# Reshaping a minibinder against TsaE

The target is TsaE, a bacterial tRNA threonylcarbamoyladenosine biosynthesis protein: MEKIIQTLAELEAEAADFVRSLMPGERATLVTLAGELGAGKTAFTKAVAKAFGVEETVNSPTFVLEKIYMLPVVSVFKRFVHIDAYRLETGSDLAALGFDELLQDPGNLIMLEWPERVVDALPEPSARISLIVNDDGSRTVSYTYAE

The starting design is a 94-residue minibinder: RLLRRERLNDYARAEIYEDEDDDKLTYRIVFDREKLREYVEENPDESPRQVRLKVFARFLRRFRREIERAGAKYRVITLHDDGTLEIALYRRRR

Modelled complex:
């Protein structure tokens, strides 16, 4: 499924619709987010955090590898986990951050940017999101769900 | 403010800090540069970065229950330019 996003408001509405569609399973809900630098991955992640009512700044990933936010009691998830793998090189790097333990908790929604850097450690994600910058400056958001 | 030091191995220690208003607890994994370099020279299959992350993984396993009991609302793991790894636990009072 694909959607074309032209404005920040459209991005925020799309992120809200996406998270409302998610249901916890027996393990953590893993969502990977792929795209080139500047494609809007961080903006989409901020929009997801905003949809959960998280007021904290979603920072540039220059030094931050992982952020875990406790979510409001009304949320179907207990924690939103943001991982930026841009500075990681292998799946063992991801394991060093406690990824295996995070995956075992069904209360976690994990959004992982730059999945291609750690593909050797990733189980099949619940959803894969791809962001592409179009020639006119709009974004195409593509979704692939696990069967 | 430094609360504790915990030796992790011959070339690394954890330093635990509490910020002035008690809403942030920080664990900083600090490396002895010379001893780390000696270890890496003796173990050429591992890069300094891989070694630092391996030590961090052991730290997380050792301190897991303590970190969980801290009850943090937010947890942030940071890799600094100097190679220091840090986990900051932000505790909010009701």
């Amino acid at each position: 499924m694909e959607k074309i996003i032209q404005t920040l408001a459209e991005l925020e509405a799309e992120a809200a619709d996406f998270v409302r569609s998610l249901m916890p399973g027996e393990r953590a809900t893993l969502v990977t987010l792929a795209g080139e630098l500047g494609a809007g991955k961080t903006a989409f992640t901020k929009a997801v955090a905003k949809a959960f009512g998280v007021e904290e700044t979603v920072n540039s990933p220059t030094f931050v590898l992982e952020k875990i936010y406790m979510l409001p009691v009304v949320s179907v998830f207990k924690r939103f986990v943001h991982i930026d793998a841009y500075r990681l090189e292998t799946g063992s790097d991801l394991a060093a951050l406690g990824f295996d333990e995070l995956l075992q908790d069904p209360g976690n929604l994990i959004m992982l940017e730059w999945p291609e850097r750690v593909v050797d450690a990733l189980p099949e994600p619940s959803a894969r999101i791809s962001l592409i910058v179009n020639d006119d400056g709009s974004r195409t958001v593509s979704y692939t769900y696990a069967e | 403010r430094l609360l504790r030091r915990e030796r992790l191995n011959d070339y690394a220690r954890a330093e635990i800090y509490e910020d002035e208003d008690d809403d942030k607890l920080t664990y900083r994994i600090v490396f002895d540069r010379e001893k780390l370099r000696e270890y890496v020279e003796e173990n050429p299959d591992e890069s300094p970065r891989q070694v630092r992350l391996k030590v961090f993984a052991r730290f997380l396993r050792r301190f897991r229950r303590e970190i969980e009991r801290a009850g943090a609302k937010y947890r942030v793991i940071t890799l600094h330019d100097d190679g220091t790894l840090e986990i900051a636990l932000y505790r909010r009072r009701r």

The binder's fourth strand pairs with the target strand running from F63 to M70. Its second helix lies against the target helix carrying D93, A96 and L97, and reaches the target loop at R87 and E89. Nothing here was measured: all structures and effects are computer predictions.

Each variant is built on the current lead, the best design so far. Replacements are always in the binder, and target residues are labelled as such.

## 1. What does F56Y + A57I do?

In the binder helix, F56 grazes target A96 and L97, while A57 rests on target A96. The variant is inferior by the score. I57 still meets target A96, but Y56 finds no steady partner and binder I77 loses target L97. The added bulk may disturb the fit between the helices.

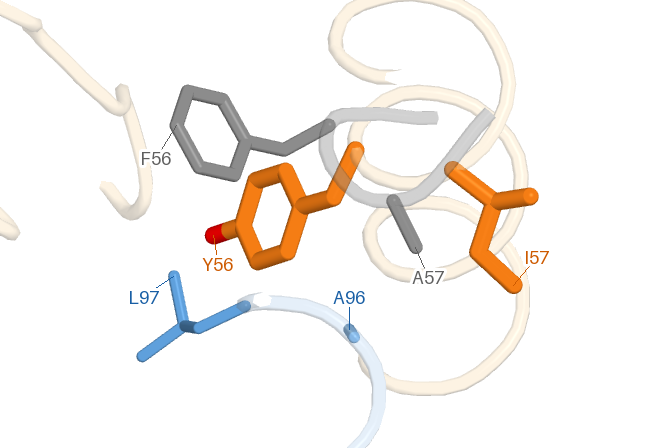
A57I and F56Y near target A96 and L97, with old side chains gray, new ones orange and target residues blue. Throughout, dashed lines are the polar contacts of just the one model drawn; the text counts only contacts that most of the models share.

## 2. How does L53P + R61Q fare?

L53 lies against target D93 and A96, and R61 has no lasting target contact. Computed binding goes down sharply. P53 meets target S92 instead, and neighboring contacts reshuffle, with binder A57 leaving target A96. Proline tends to distort helices, making it the likelier cause, though it is not tested alone.

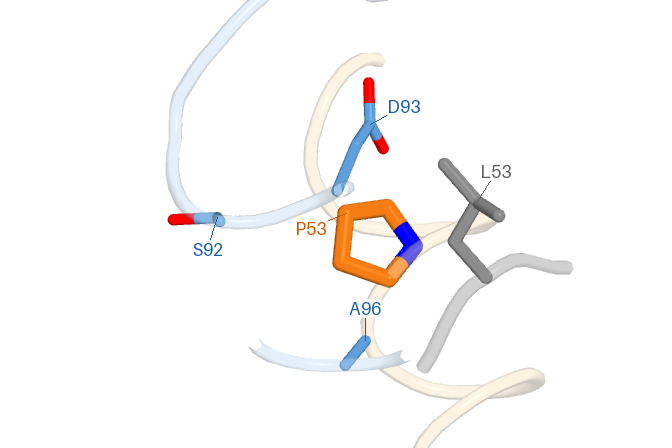
L53P with target S92, D93 and A96.

## 3. What happens with Y74K + I77V + L79K?

On the binder strand, Y74 touches target Y69, I77 touches target L65, E66 and L97, and L79 touches target L65. These replacements are predicted to weaken binding. The backbone pairing survives, but the shorter V77 loses side-chain contact with target L65 and L97, and K74 puts positive charge beside target K67. Either could contribute.

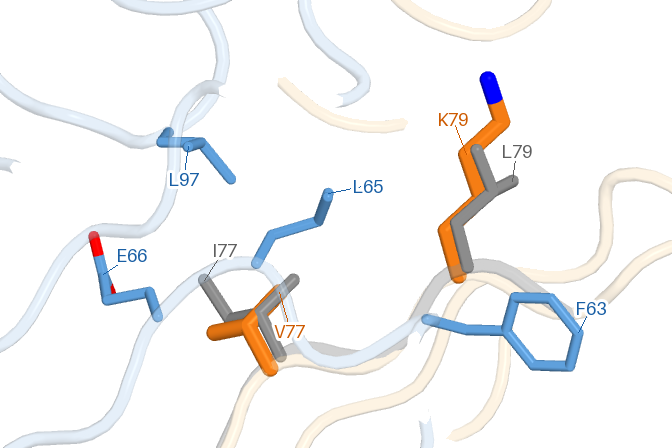
I77V and L79K with target F63, L65, E66 and L97.

## 4. What is the effect of L53T + I77F?

L53 covers target D93 and A96, while I77 spans the target's strand and helix at L65 and L97. The result is far inferior by the score. The binder cannot be placed reliably, so there are no new contacts to interpret. Changing both nonpolar side chains may undermine both halves of the interface.

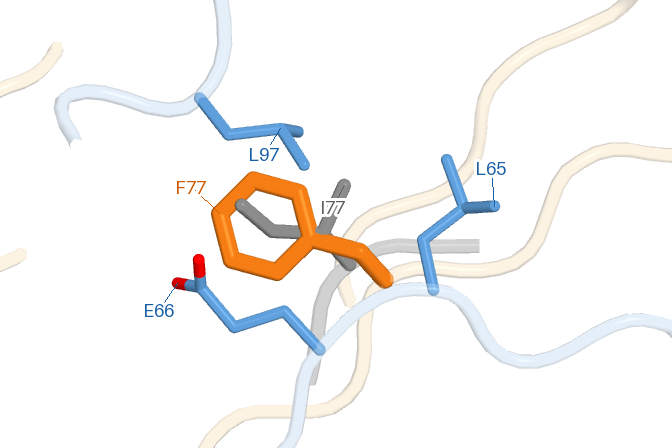
I77F with target L65, E66 and L97.

## 5. Where does A57K + I77M + L85H lead?

A57 sits on target A96, I77 contacts target L65, E66 and L97, and L85, on the binder's fifth strand, just brushes target L65. Predicted binding weakens greatly. The binder's position is again uncertain. Charged or polar groups may suit this nonpolar patch poorly, but no single replacement can be blamed.

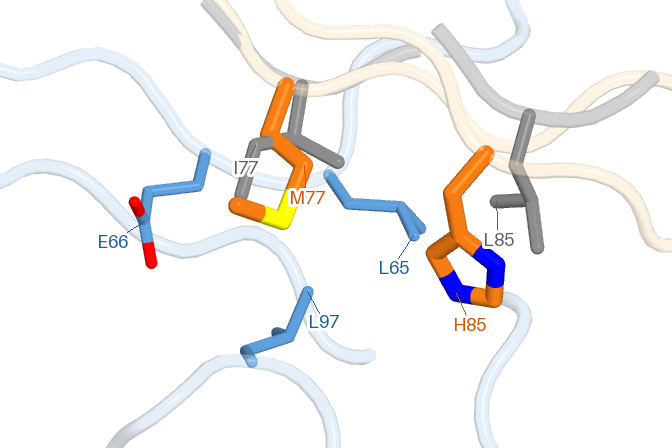
I77M and L85H with target L65, E66 and L97.

## 6. What comes of F56H + R75K + D81S?

F56 skims target A96 and L97, and D81 leans on target F63. R75 forms a salt bridge with target E66 and lies against target I68. Computed binding drops steeply. No dependable arrangement of the complex emerges, leaving the cause unresolved.

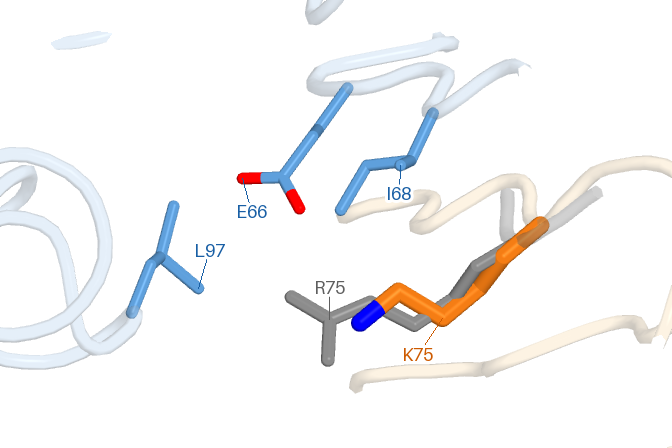
R75K with target E66, I68 and L97.

## 7. What does L60E do alone?

L60, in the binder helix, rests against target L97. The score is essentially unchanged, and the starting design remains the current lead. E60 makes no steady target contact, which suggests that the leucine's packing contributes little.

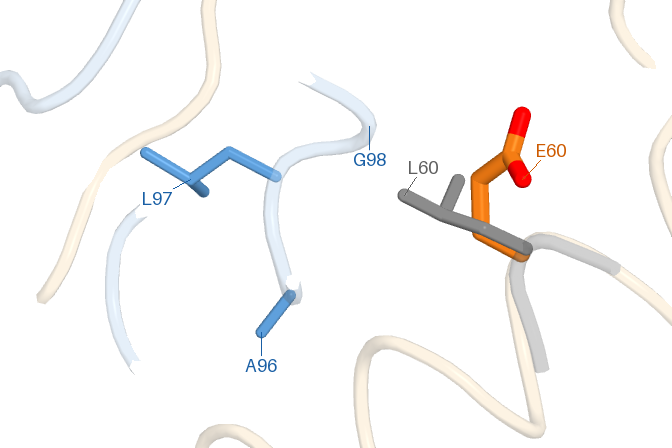
L60E with target A96, L97 and G98.

## 8. How does R49G + L79Q compare?

R49 forms salt bridges with target E89 and D93 and a hydrogen bond to the backbone of target R87. L79 pairs with the backbone of target F63 and touches target L65. Computed binding stays about level. Q79 keeps both contacts, whereas G49 keeps none. The arginine's network looks dispensable, unless Q79 offsets its loss.

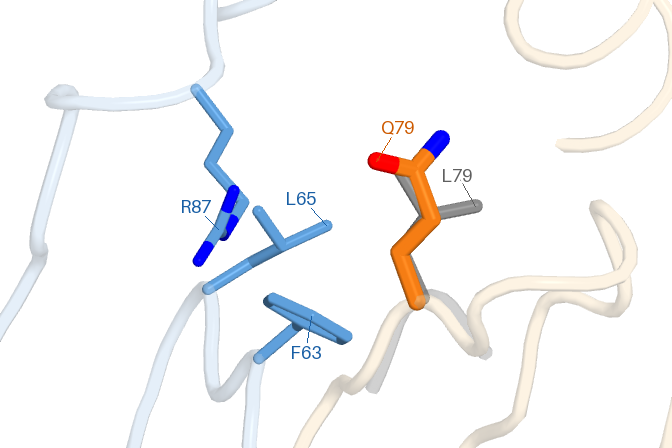
L79Q with target F63, L65 and R87.

## 9. What about L53Q by itself?

L53 supplies a nonpolar surface against target D93 and A96. This single replacement is predicted to weaken binding substantially. Q53 hydrogen-bonds to target D93 and the backbone of target S92, but binder A57 loses target A96 and binder I77 loses target L97. The new polar contacts apparently cannot make up for the packing that leucine supports.

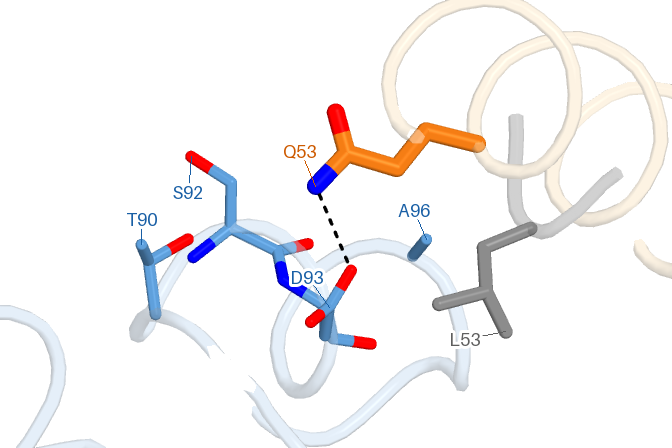
L53Q with target T90, S92, D93 and A96.

## 10. What does L60R change?

L60 has one steady partner, target L97. Computed binding goes up, and this variant becomes the current lead. R60 keeps that contact and adds a hydrogen bond to the backbone of target A96, although binder D81 leaves target F63. Arginine can donate hydrogen bonds to exposed carbonyls at a helix end, as leucine and glutamate cannot, which probably explains the gain.

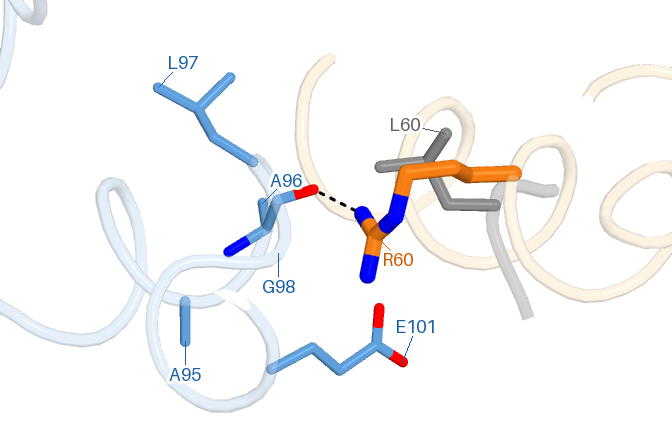
L60R with target A95, A96, L97, G98 and E101.

## 11. What follows from R49F + D81E?

In the current lead, R49 makes salt bridges with target E89 and D93, while D81 only grazes target R87. The pair is superior by the score, and both replacements are carried forward. F49 lies across target R87, L88 and E89, E81 has no steady partner, and binder R60 gains a hydrogen bond to the backbone of target A95. The ring plausibly covers this loop better than arginine does, though its effect is not isolated.

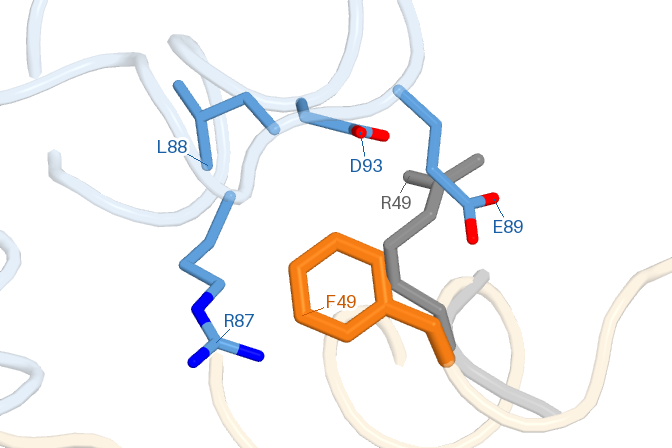
R49F with target R87, L88, E89 and D93.

## 12. How does S47Y + F56L + A72K perform?

S47, in a binder loop, hydrogen-bonds to target E89. F56 and A72 make only glancing contact with target A96 and M70, respectively. The variant is much inferior by the score. Y47 trades the hydrogen bond for packing, L56 remains marginal, K72 finds no partner, and binder R60 loses target A95. The two missing hydrogen bonds may account for part of the decline.

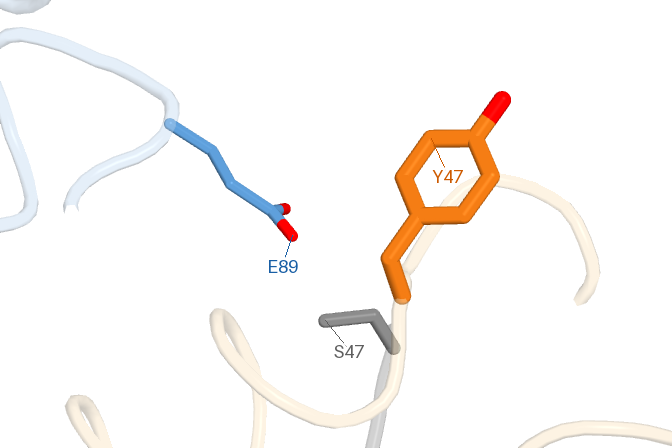
S47Y with target E89.

## 13. What results from L53N + A57E + R60E?

All three positions face the target helix: L53 at target D93 and A96, A57 at target A96, and R60 at the backbone of target A95 and A96. Computed binding falls a long way. The binder shifts, E60 cannot reproduce the arginine's hydrogen bonds, and binder S47 and F49 lose contacts with the target loop. A more polar, acidic face probably fits poorly against a helix that is acidic and partly nonpolar.

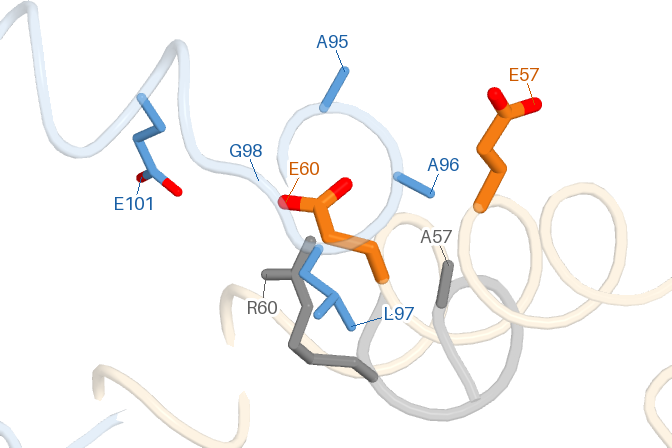
R60E and A57E with target A95, A96, L97, G98 and E101.

## 14. What does R60A + A72S + R75N do?

R60 bonds to the backbone of target A95 and A96, A72 brushes target M70, and R75 engages target E66 and I68. A large loss of binding is predicted. A60 no longer holds the target, S72 remains peripheral, and N75 retains only its backbone pairing with target I68. Losing R60 is a likely contributor, given what it adds alone.

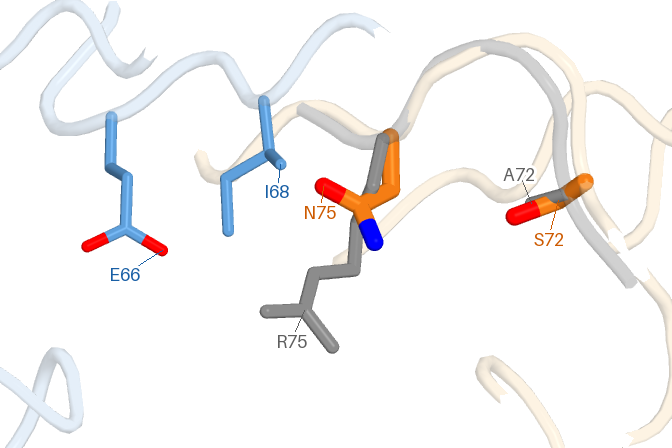
R75N and A72S with target E66 and I68.

## 15. What is the effect of Q50S + Y74E + R75I?

Q50 skims target E89, T90 and D93. Y74 lies against target V58, K67 and Y69, and R75 has its salt bridge with target E66. The combination is predicted to strengthen binding and becomes the current lead.

S50 hydrogen-bonds to target D93, which binder F49 now also touches, while binder R60 loses its bond to target A95. E74 keeps contact with target Y69, and its charge may suit the nearby target K67. I75 preserves the backbone pairing without the salt bridge, and isoleucine generally favors strands. The credit cannot be divided among the three.

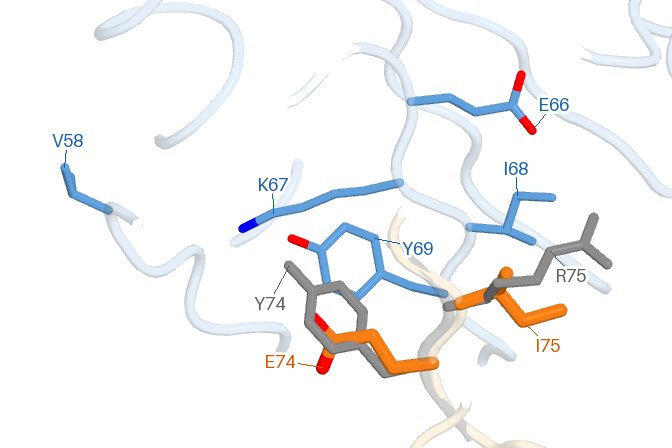
Y74E and R75I with target V58, E66, K67, I68 and Y69.

## The resulting design

Variant 15 is the best overall, carrying R49F + Q50S + L60R + Y74E + R75I + D81E. It is far superior to the start by the score, and its interface is predicted with confidence.

Its sequence is: RLLRRERLNDYARAEIYEDEDDDKLTYRIVFDREKLREYVEENPDESPFSVRLKVFARFRRRFRREIERAGAKEIVITLHEDGTLEIALYRRRR

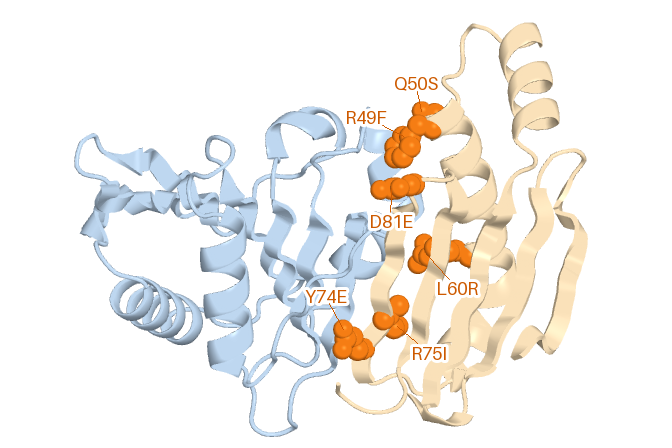
The final complex, with the target pale blue, the binder pale orange and side chains that differ from the start as orange spheres.

## What TsaE wants from a binder

The predictions favor backbone pairing between binder positions 73 to 79 and the target strand from F63 to M70, with isoleucine at 77 reaching target L65 and L97. Against the target helix, they favor leucine at binder position 53 and arginine at 60, the two choices backed by single replacements.

Evidence from combined replacements supports a small alanine at binder position 57, phenylalanine at 49 over the target loop, and serines at 47 and 50 bonding to target E89 and D93. Glutamate at 74 and isoleucine at 75 also fit, and the original salt bridges from 49 and 75 appear unnecessary.

The clearest thing to avoid is a polar residue at binder position 53. Proline there, bulk or charge at 57, lysine at 74, and changes to F56, I77 or R60 also go with weaker predicted binding, although each occurs only alongside other replacements.